Designing a nanobody against an acidic site on SPT4

A protein surface rich in carboxylates poses a chemical problem: its charged groups are well solvated, and a binder that covers them must make up for the water it displaces. The site considered here, on transcription elongation factor SPT4 homolog 1 from Streptophyta, was largely helical and mixed aspartates and glutamates with an arginine and several nonpolar side chains.

The target sequence was: MGEAPAQIPTSFGHELRACLRCRLVKTYDQFRDSGCENCPFFKIEDDHERIVDVTTPNFNGIISMMDPRRSWAARWLRIGKFAPGCYTLAVSEALPEEMQFICQQARVQYVPPKRI

The starting nanobody (VHH) was: QVQLVESGGGSVQAGGSLRLSCAASGNTFRIFRLGWFRQAPGKEREGVAALFMLRGRTYYADSVKGRFTVSLDNAKNTVYLQMNSLKPEDTALYYCAASQLPPPTSSEIFENFQYWGQGTQVTVSA

Backbone model:
Amino acid sequence: MGEAPAQIPTSFGHELRACLRCRLVKTYDQFRDSGCENCPFFKIEDDHERIVDVTTPNFNGIISMMDPRRSWAARWLRIGKFAPGCYTLAVSEALPEEMQFICQQARVQYVPPKRI
Amino acid sequence: QVQLVESGGGSVQAGGSLRLSCAASGNTFRIFRLGWFRQAPGKEREGVAALFMLRGRTYYADSVKGRFTVSLDNAKNTVYLQMNSLKPEDTALYYCAASQLPPPTSSEIFENFQYWGQGTQVTVSA
């Protein structure tokens, strides 16, 4: 009935990464095989360098969000427009300027992380 | 908008070295990639080396790996190509190039360069 969810991480081991734009959390292999469901414009499938450019292993906290469009927490976390899935509460790095340019070309919003 | 001027070309015997320079001027804000290309007589232009600003990654054509090194002096807005162990096959007109666009994919290293210099000749005699 609802939107198709993003993949859920198959393991919580060493290779979890978060998208620097939408904060979706998946394994490296899931990003490599299927990309970021919210950010297809990054075109990261089978592209190790692009995966490293737009995802980070340095994130804090994970929340499962089954209905982000109706969740107060999802609005507060600015993920209410994104697919259901696992999301990080915070990332430690900003999306690189080169990748922010790609967001501009795709006409999608990027909000950098708060510093403190 | 971006002007590129190459220098450092010349003639050298096989086994020798040359260092090419490329000074960038004009609207150099947010250059994402710098590269060196070459064109030998009767051949298509080919990519030789590239430097991506994001994480400082460098890439080389297989024919020059281990012999050529690309580097950047940000203070001088100048990119260099150090060419060692030169071979007659390296004889070509060498171009500096720059782009304010990301590559289409990271594997398309030498695609969509926007700005080009006029070239500097490198001649390697046997």

All structures and binding outcomes described here came from computation, and none was measured. Residues are numbered sequentially along each chain, not by an antibody scheme, and CDR1, CDR2 and CDR3 are the binder's recognition loops. Each round made substitutions in the parent, the best design up to that point, and was judged against it.

1. Given Pro103 to Leu in CDR3, the binder was predicted to bind the target better. The backbone of Pro103 had formed a hydrogen bond to target Arg50. Leu103 kept this and added a backbone hydrogen bond to target Glu98, although binder Leu101 lost its packing against target Phe101. Proline has no amide hydrogen to donate, so the gain plausibly came from freeing the backbone to bond. This variant became the parent.

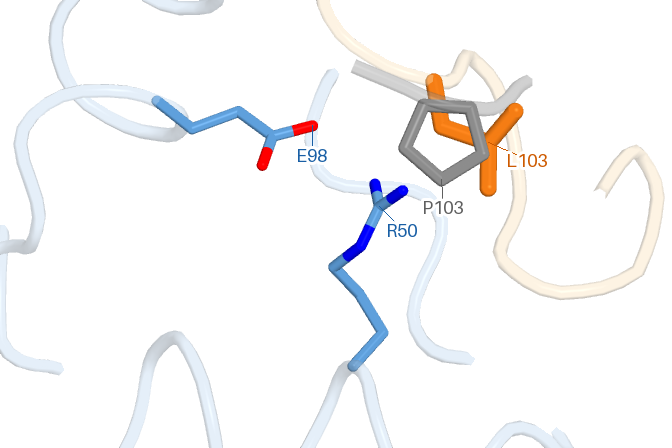
Pro103 to Leu, with the old side chain in gray, the new one in orange, and target Arg50 and Glu98 in blue. Here and below, any dashes link polar atoms that lie close in one sampled model; the text follows the consensus of the predictions, so the two can differ.

2. The variant assessed next carried Arg30 to Asn, Leu103 to Gln and Ser106 to Glu, and its predicted binding was far weaker than the parent's. In the parent, Arg30 in CDR1 grazed target Glu97, Leu103 made its backbone bonds, and Ser106 in CDR3 hydrogen-bonded to target Asp47. The variant could not be placed reliably. Repulsion between Glu106 and target Asp47 was a possible cause, but was not tested separately.

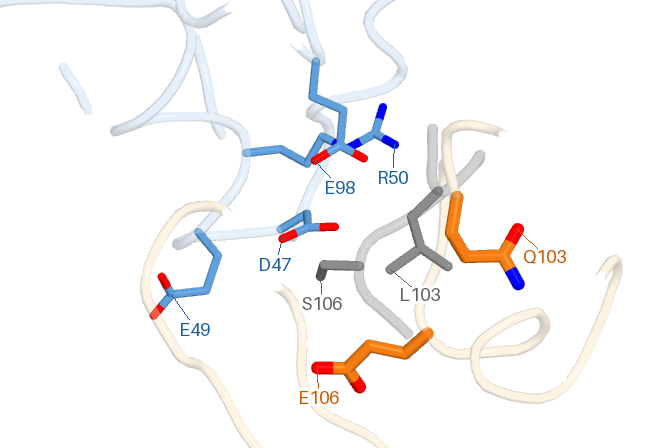
Leu103 to Gln and Ser106 to Glu, with target Asp47, Glu49, Arg50 and Glu98.

3. Arg30 to Gln, Phe32 to Asp, Leu103 to Ile and Thr105 to Asn left the modelled hold on the target far looser. Phe32 in CDR1 had rested against target Glu98 and Phe101, whereas Thr105 in CDR3 only brushed target Lys43 and Arg50. No dependable complex emerged. Exchanging an aromatic ring for a carboxylate beside a glutamate seemed the likeliest liability, though any of the substitutions could have contributed.

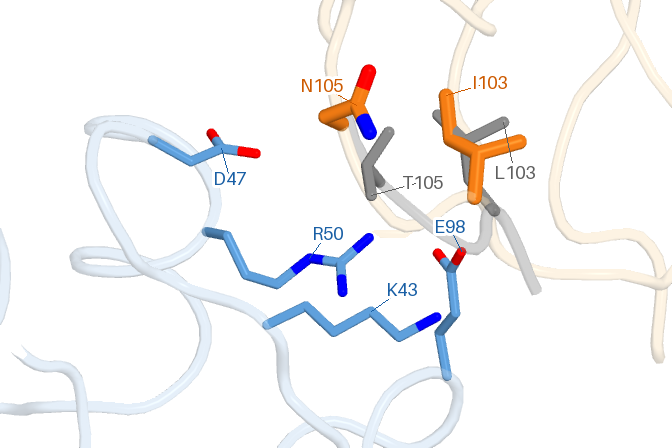
Leu103 to Ile and Thr105 to Asn, laid onto the parent's pose beside target Lys43, Asp47, Arg50 and Glu98.

4. What Leu54 to His, Leu103 to Gln, Thr105 to Tyr and Ser106 to Tyr did was sharply reduce predicted binding. Leu54 in CDR2 had packed against target Asp53 and Pro96. Histidine made that position more polar, while the tyrosines added bulk where small hydroxyl side chains had approached target Asp47 and Arg50. With the variant's position uncertain, these possible costs could not be separated.

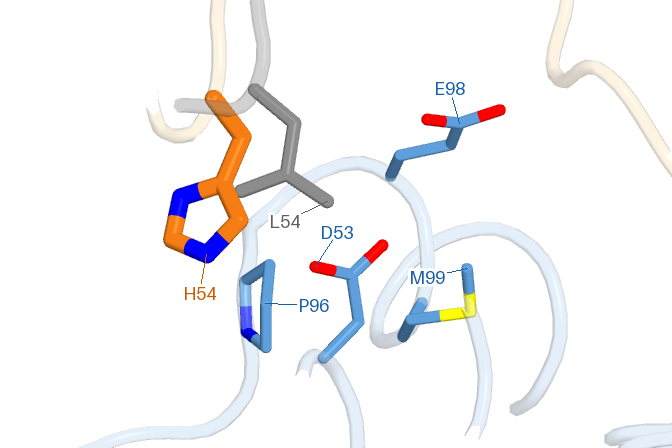
Leu54 to His, with target Asp53, Pro96, Glu98 and Met99.

5. Computed binding with Met53 to Arg, in CDR2, worsened. Met53 had made no lasting contact with the target, and Arg53 only skimmed target Glu98. The contacts did not explain the loss, but added positive charge was evidently not sufficient, even at an acidic site.

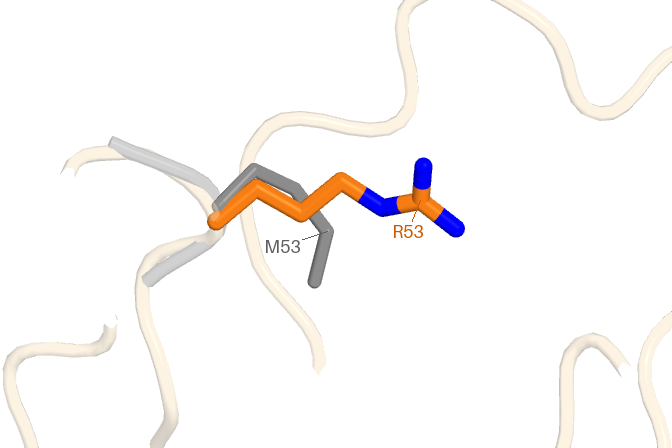
Met53 to Arg, with no target residue near enough to be drawn.

6. When Arg30 to Asn, Arg55 to Lys, Arg57 to Asn and Ser106 to Arg were made, predicted binding was severely compromised. In the parent's CDR2, Arg55 formed salt bridges with target Glu49 and Asp53, bonded to the Glu49 backbone and lay against Val52. Binder Arg57 also packed and paired with target Glu49. The variant had no trustworthy pose. Neutral Asn57 could not preserve a salt bridge, which may have mattered, as may the long side chain at position 106.

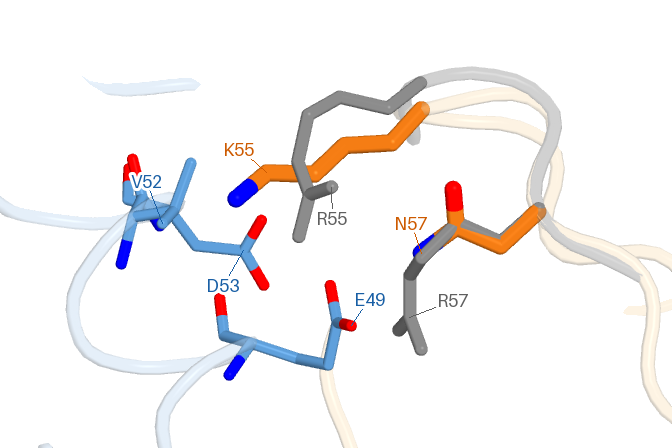
Arg55 to Lys and Arg57 to Asn, laid onto the parent's pose beside target Glu49, Val52 and Asp53.

7. Given Arg30 to Leu, Phe32 to Tyr, Leu54 to Arg and Pro102 to Trp, the binder was expected to bind far worse. Pro102 in CDR3 had fitted against target Glu98, Phe101, Ile102 and Gln105, sharing that helix with binder Phe32. Larger side chains at positions 32, 54 and 102 may have crowded the interface, but no reliable structure was available to confirm this.

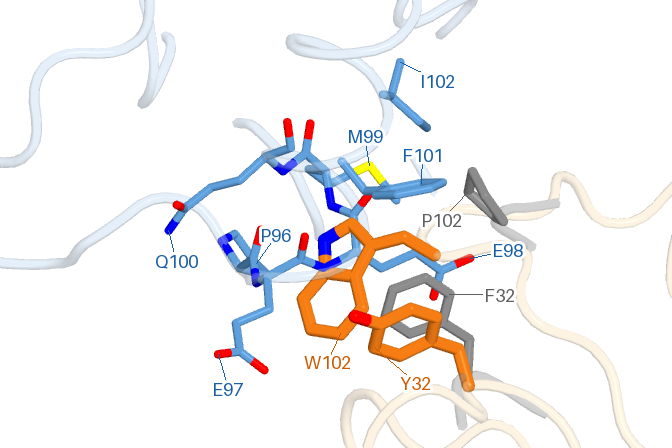
Pro102 to Trp and Phe32 to Tyr, laid onto the parent's pose beside target residues Pro96 through Ile102.

8. For the variant with Leu54 to Met, Leu103 to Pro and Pro104 to Ala, modelled binding was far weaker than the parent's. Met54 kept the leucine's contacts, extended its packing to target Glu98 and Met99, and made a backbone hydrogen bond to Glu98. Ala104 retained a backbone bond to target Arg50, and binder Leu101 regained target Phe101. However, Pro103 lost the backbone bonds to target Arg50 and Glu98, binder Arg55 lost its bonds to target Glu49, and binder Pro102 left target Ile102. These losses apparently outweighed the gains, consistent with round 1.

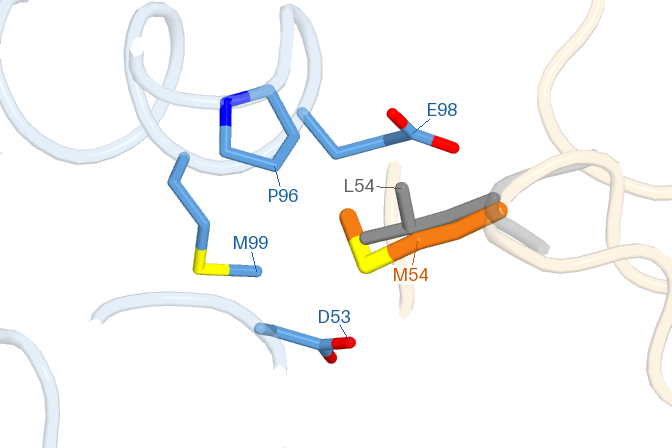
Leu54 to Met, with target Asp53, Pro96, Glu98 and Met99.

9. Leu54 to Gly left the predicted hold on the target far looser. Glycine removed the side chain that had lain against target Asp53 and Pro96, and the binder no longer had a well-defined placement. Because the substitution stood alone, the loss could be assigned to position 54, probably through missing packing, a more flexible loop, or both.

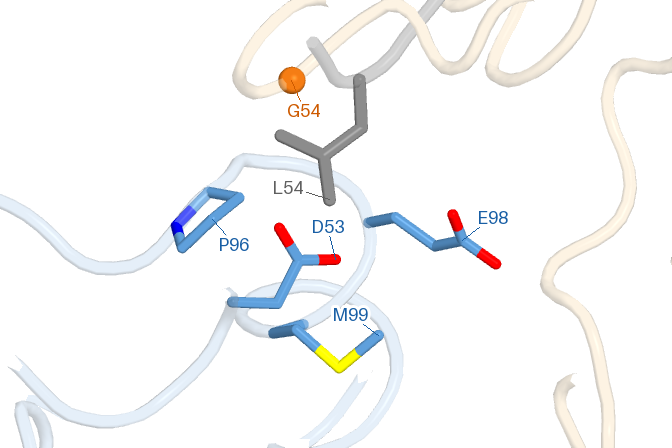
Leu54 to Gly, with target Asp53, Pro96, Glu98 and Met99.

10. The effect of Leu54 to Val, Arg55 to Ser, Arg57 to Pro and Ser106 to Tyr was to reduce computed binding greatly. The set removed the arginines that had paired with target Glu49 and Asp53, shortened the side chain beside target Pro96 and enlarged the one beside target Asp47. No convincing pose remained. Lost charge pairing was a reasonable explanation, although it was not isolated.

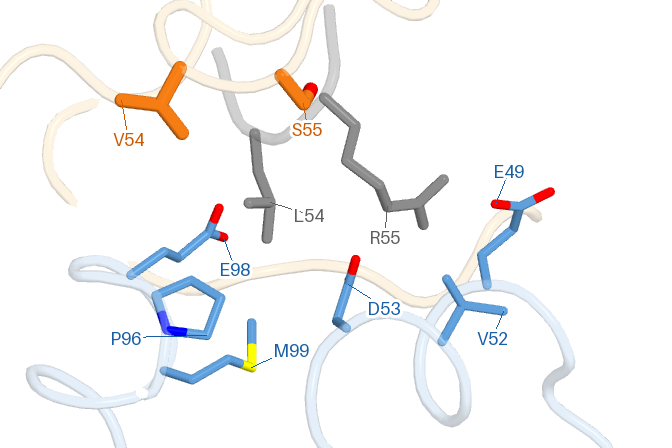
Leu54 to Val and Arg55 to Ser, laid onto the parent's pose beside target Glu49, Val52, Asp53 and Pro96.

11. Predicted binding with Leu54 to Ile improved. Ile54 preserved the packing against target Asp53 and Pro96 and also reached Glu98 and Met99. Leucine and isoleucine are isomers, so the benefit probably lay in shape, with branching at the beta carbon suiting this patch better. The variant, now carrying Ile54 and Leu103, became the parent.

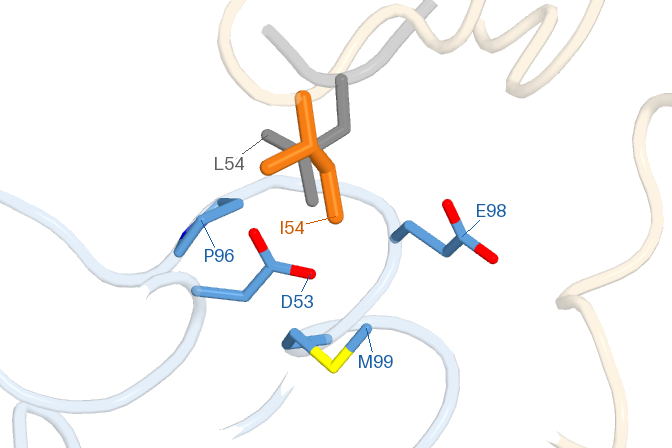
Leu54 to Ile, with target Asp53, Pro96, Glu98 and Met99.

12. When Met53 to Arg was made in this new parent, modelled binding was compromised. Met53 again had no persistent target contact, while Arg53 this time formed a salt bridge with target Glu97. The contacts therefore did not account for the result. The cost of desolvating the charges, or of losing methionine's support for the loop, may have exceeded what the bridge returned.

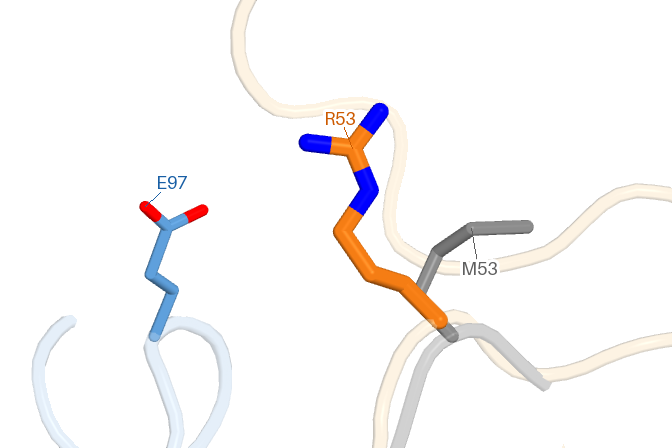
Met53 to Arg, with target Glu97.

13. Given Phe52 to Arg, Met53 to Arg and Ser106 to Gly, the binder was predicted to bind better. Phe52 in CDR2 had not steadily engaged the target, but Arg52 formed salt bridges with target Glu49 and Glu98. Arg53 and Gly106 made no stable contact, so the serine's bond to target Asp47 disappeared. Binder Arg55 traded its packing on target Val52 and its bridge to Asp53 for a bridge to Glu93 and a bond to the Asp53 backbone. Binder Arg57 gained a bond to the target Glu49 backbone, and Ile54 lost contact with target Glu98. Arg52 was the most plausible source of the gain, since Arg53 alone had been unfavorable, but it was never tested singly. All three substitutions were carried forward.

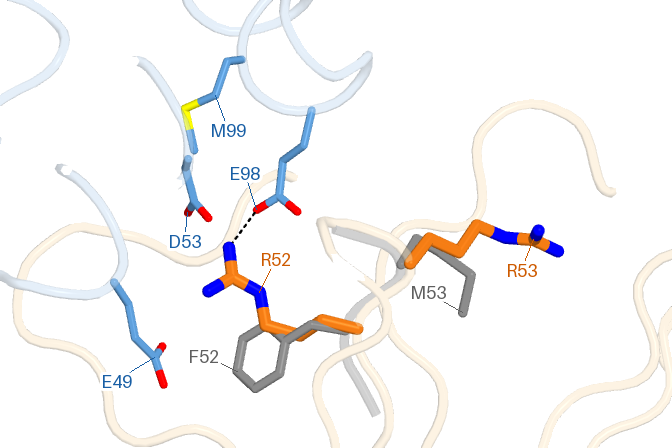
Phe52 to Arg and Met53 to Arg, with target Glu49, Asp53, Glu98 and Met99.

14. The variant assessed here carried Arg55 to Lys, Leu103 to Ile, Thr105 to Ser and Glu111 to Tyr, and its computed binding was stronger than the parent's. Lys55 kept only the bridge to target Glu93. Ile103 made backbone bonds to target Arg50 and Glu98, where the parent's leucine had held just Glu98. Ser105 lightly touched target Asp47 and Arg50, and position 111 in CDR3 had no steady contact before or after. Elsewhere, binder Arg52 added a bridge to target Asp53, Arg57 exchanged its packing and hydrogen bond at target Glu49 for a salt bridge, and Ile54 shifted from target Met99 to Glu98. Better charge pairing or the removal of a negative charge may have helped, but no single substitution could be credited. This variant became the parent.

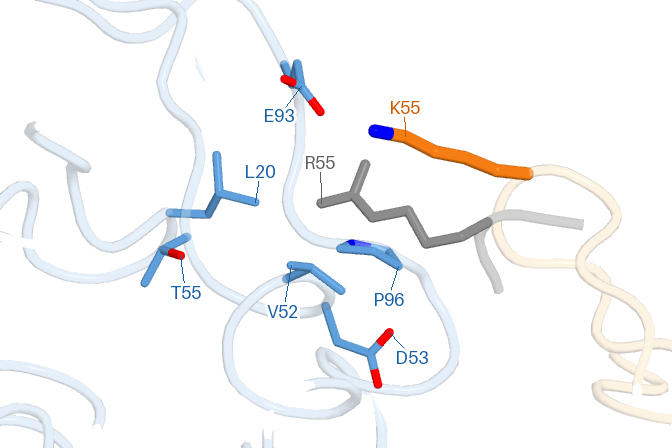
Arg55 to Lys, with target residues including Val52, Asp53, Glu93 and Pro96.

15. Lys55 to Phe, Arg57 to Leu and Gly106 to Asn left the expected hold on the target far looser. In the parent, Lys55 paired with target Glu93, Arg57 paired with target Glu49 and Asp53, and the Gly106 backbone bonded to target Asp47. The variant could not be positioned with confidence. Nonpolar side chains presumably left those carboxylates without partners, although Asn106 may also have interfered.

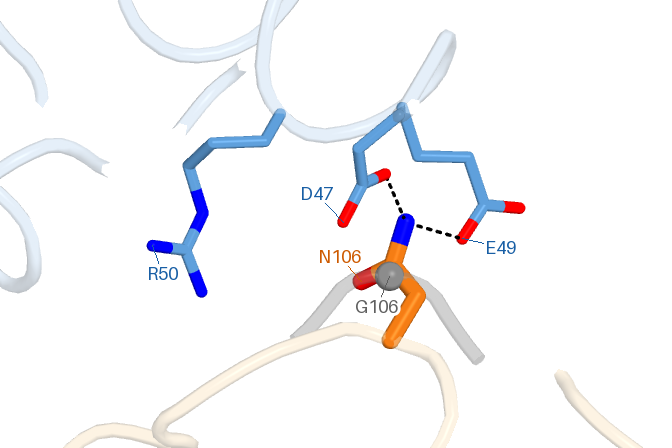
Gly106 to Asn, with target Asp47, Glu49 and Arg50.

16. What Phe32 to Leu, Arg57 to Phe and Gly106 to Asp did was reduce predicted binding steeply. Phe32 had lain against target Glu97, Glu98 and Phe101. The set removed that ring, took away the charge paired with target Glu49 and Asp53, and put a carboxylate at the position facing target Asp47. Each was a plausible cost, and no credible pose distinguished among them.

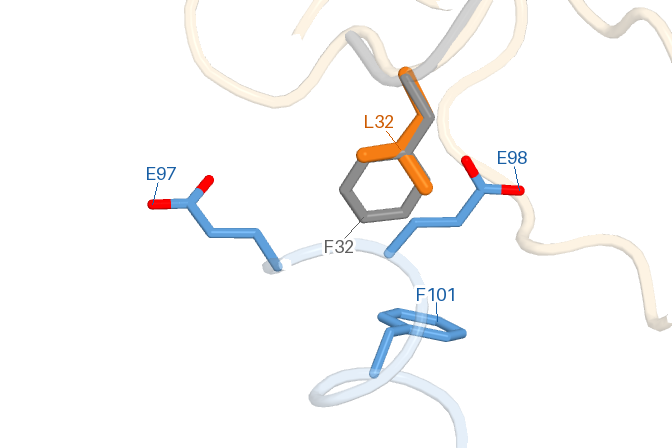
Phe32 to Leu, laid onto the parent's pose beside target Glu97, Glu98 and Phe101.

The best design overall came from round 14. It differed from the start by Arg52, Arg53, Ile54, Lys55, Ile103, Ser105, Gly106 and Tyr111, and it was predicted to bind far better, with a confidently modelled interface.

Its sequence was: QVQLVESGGGSVQAGGSLRLSCAASGNTFRIFRLGWFRQAPGKEREGVAALRRIKGRTYYADSVKGRFTVSLDNAKNTVYLQMNSLKPEDTALYYCAASQLPIPSGSEIFYNFQYWGQGTQVTVSA

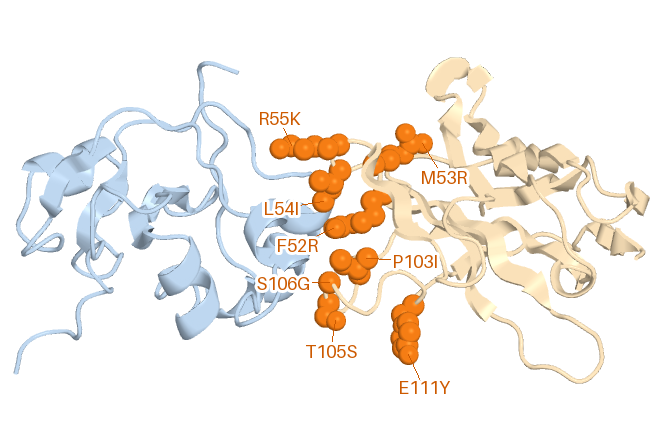
The whole final complex, with the target in pale blue, the binder in pale orange and the side chains that differ from the start as orange spheres.

The predictions favored positive side chains at particular places in CDR2: Arg52 facing target Glu49, Asp53 and Glu98, Arg57 facing Glu49 and Asp53, and lysine or arginine at position 55 reaching Glu93. Binder Tyr59 added a hydrogen bond and packing at target Glu49. Beside these charges, the favored designs kept nonpolar packing, with isoleucine preferred to leucine at position 54 near target Pro96, and with binder Phe32, Leu101 and Pro102 around target Phe101. The rest of the CDR3 contact came mainly through the backbone, with isoleucine or leucine at position 103 bonding to target Arg50 and Glu98, Pro104 bonding to Arg50, and a small residue at 106 beside Asp47.

Single substitutions argued against glycine at 54, proline at 103 and arginine at 53 on its own. Less directly, because they were tested only in combinations, the predictions also disfavored neutralizing positions 55 and 57, replacing Phe32 or Pro102, and placing bulky or acidic side chains at 106. Such combined results called for caution, since Lys55 and Ile103 each appeared in a much poorer variant before entering the best one.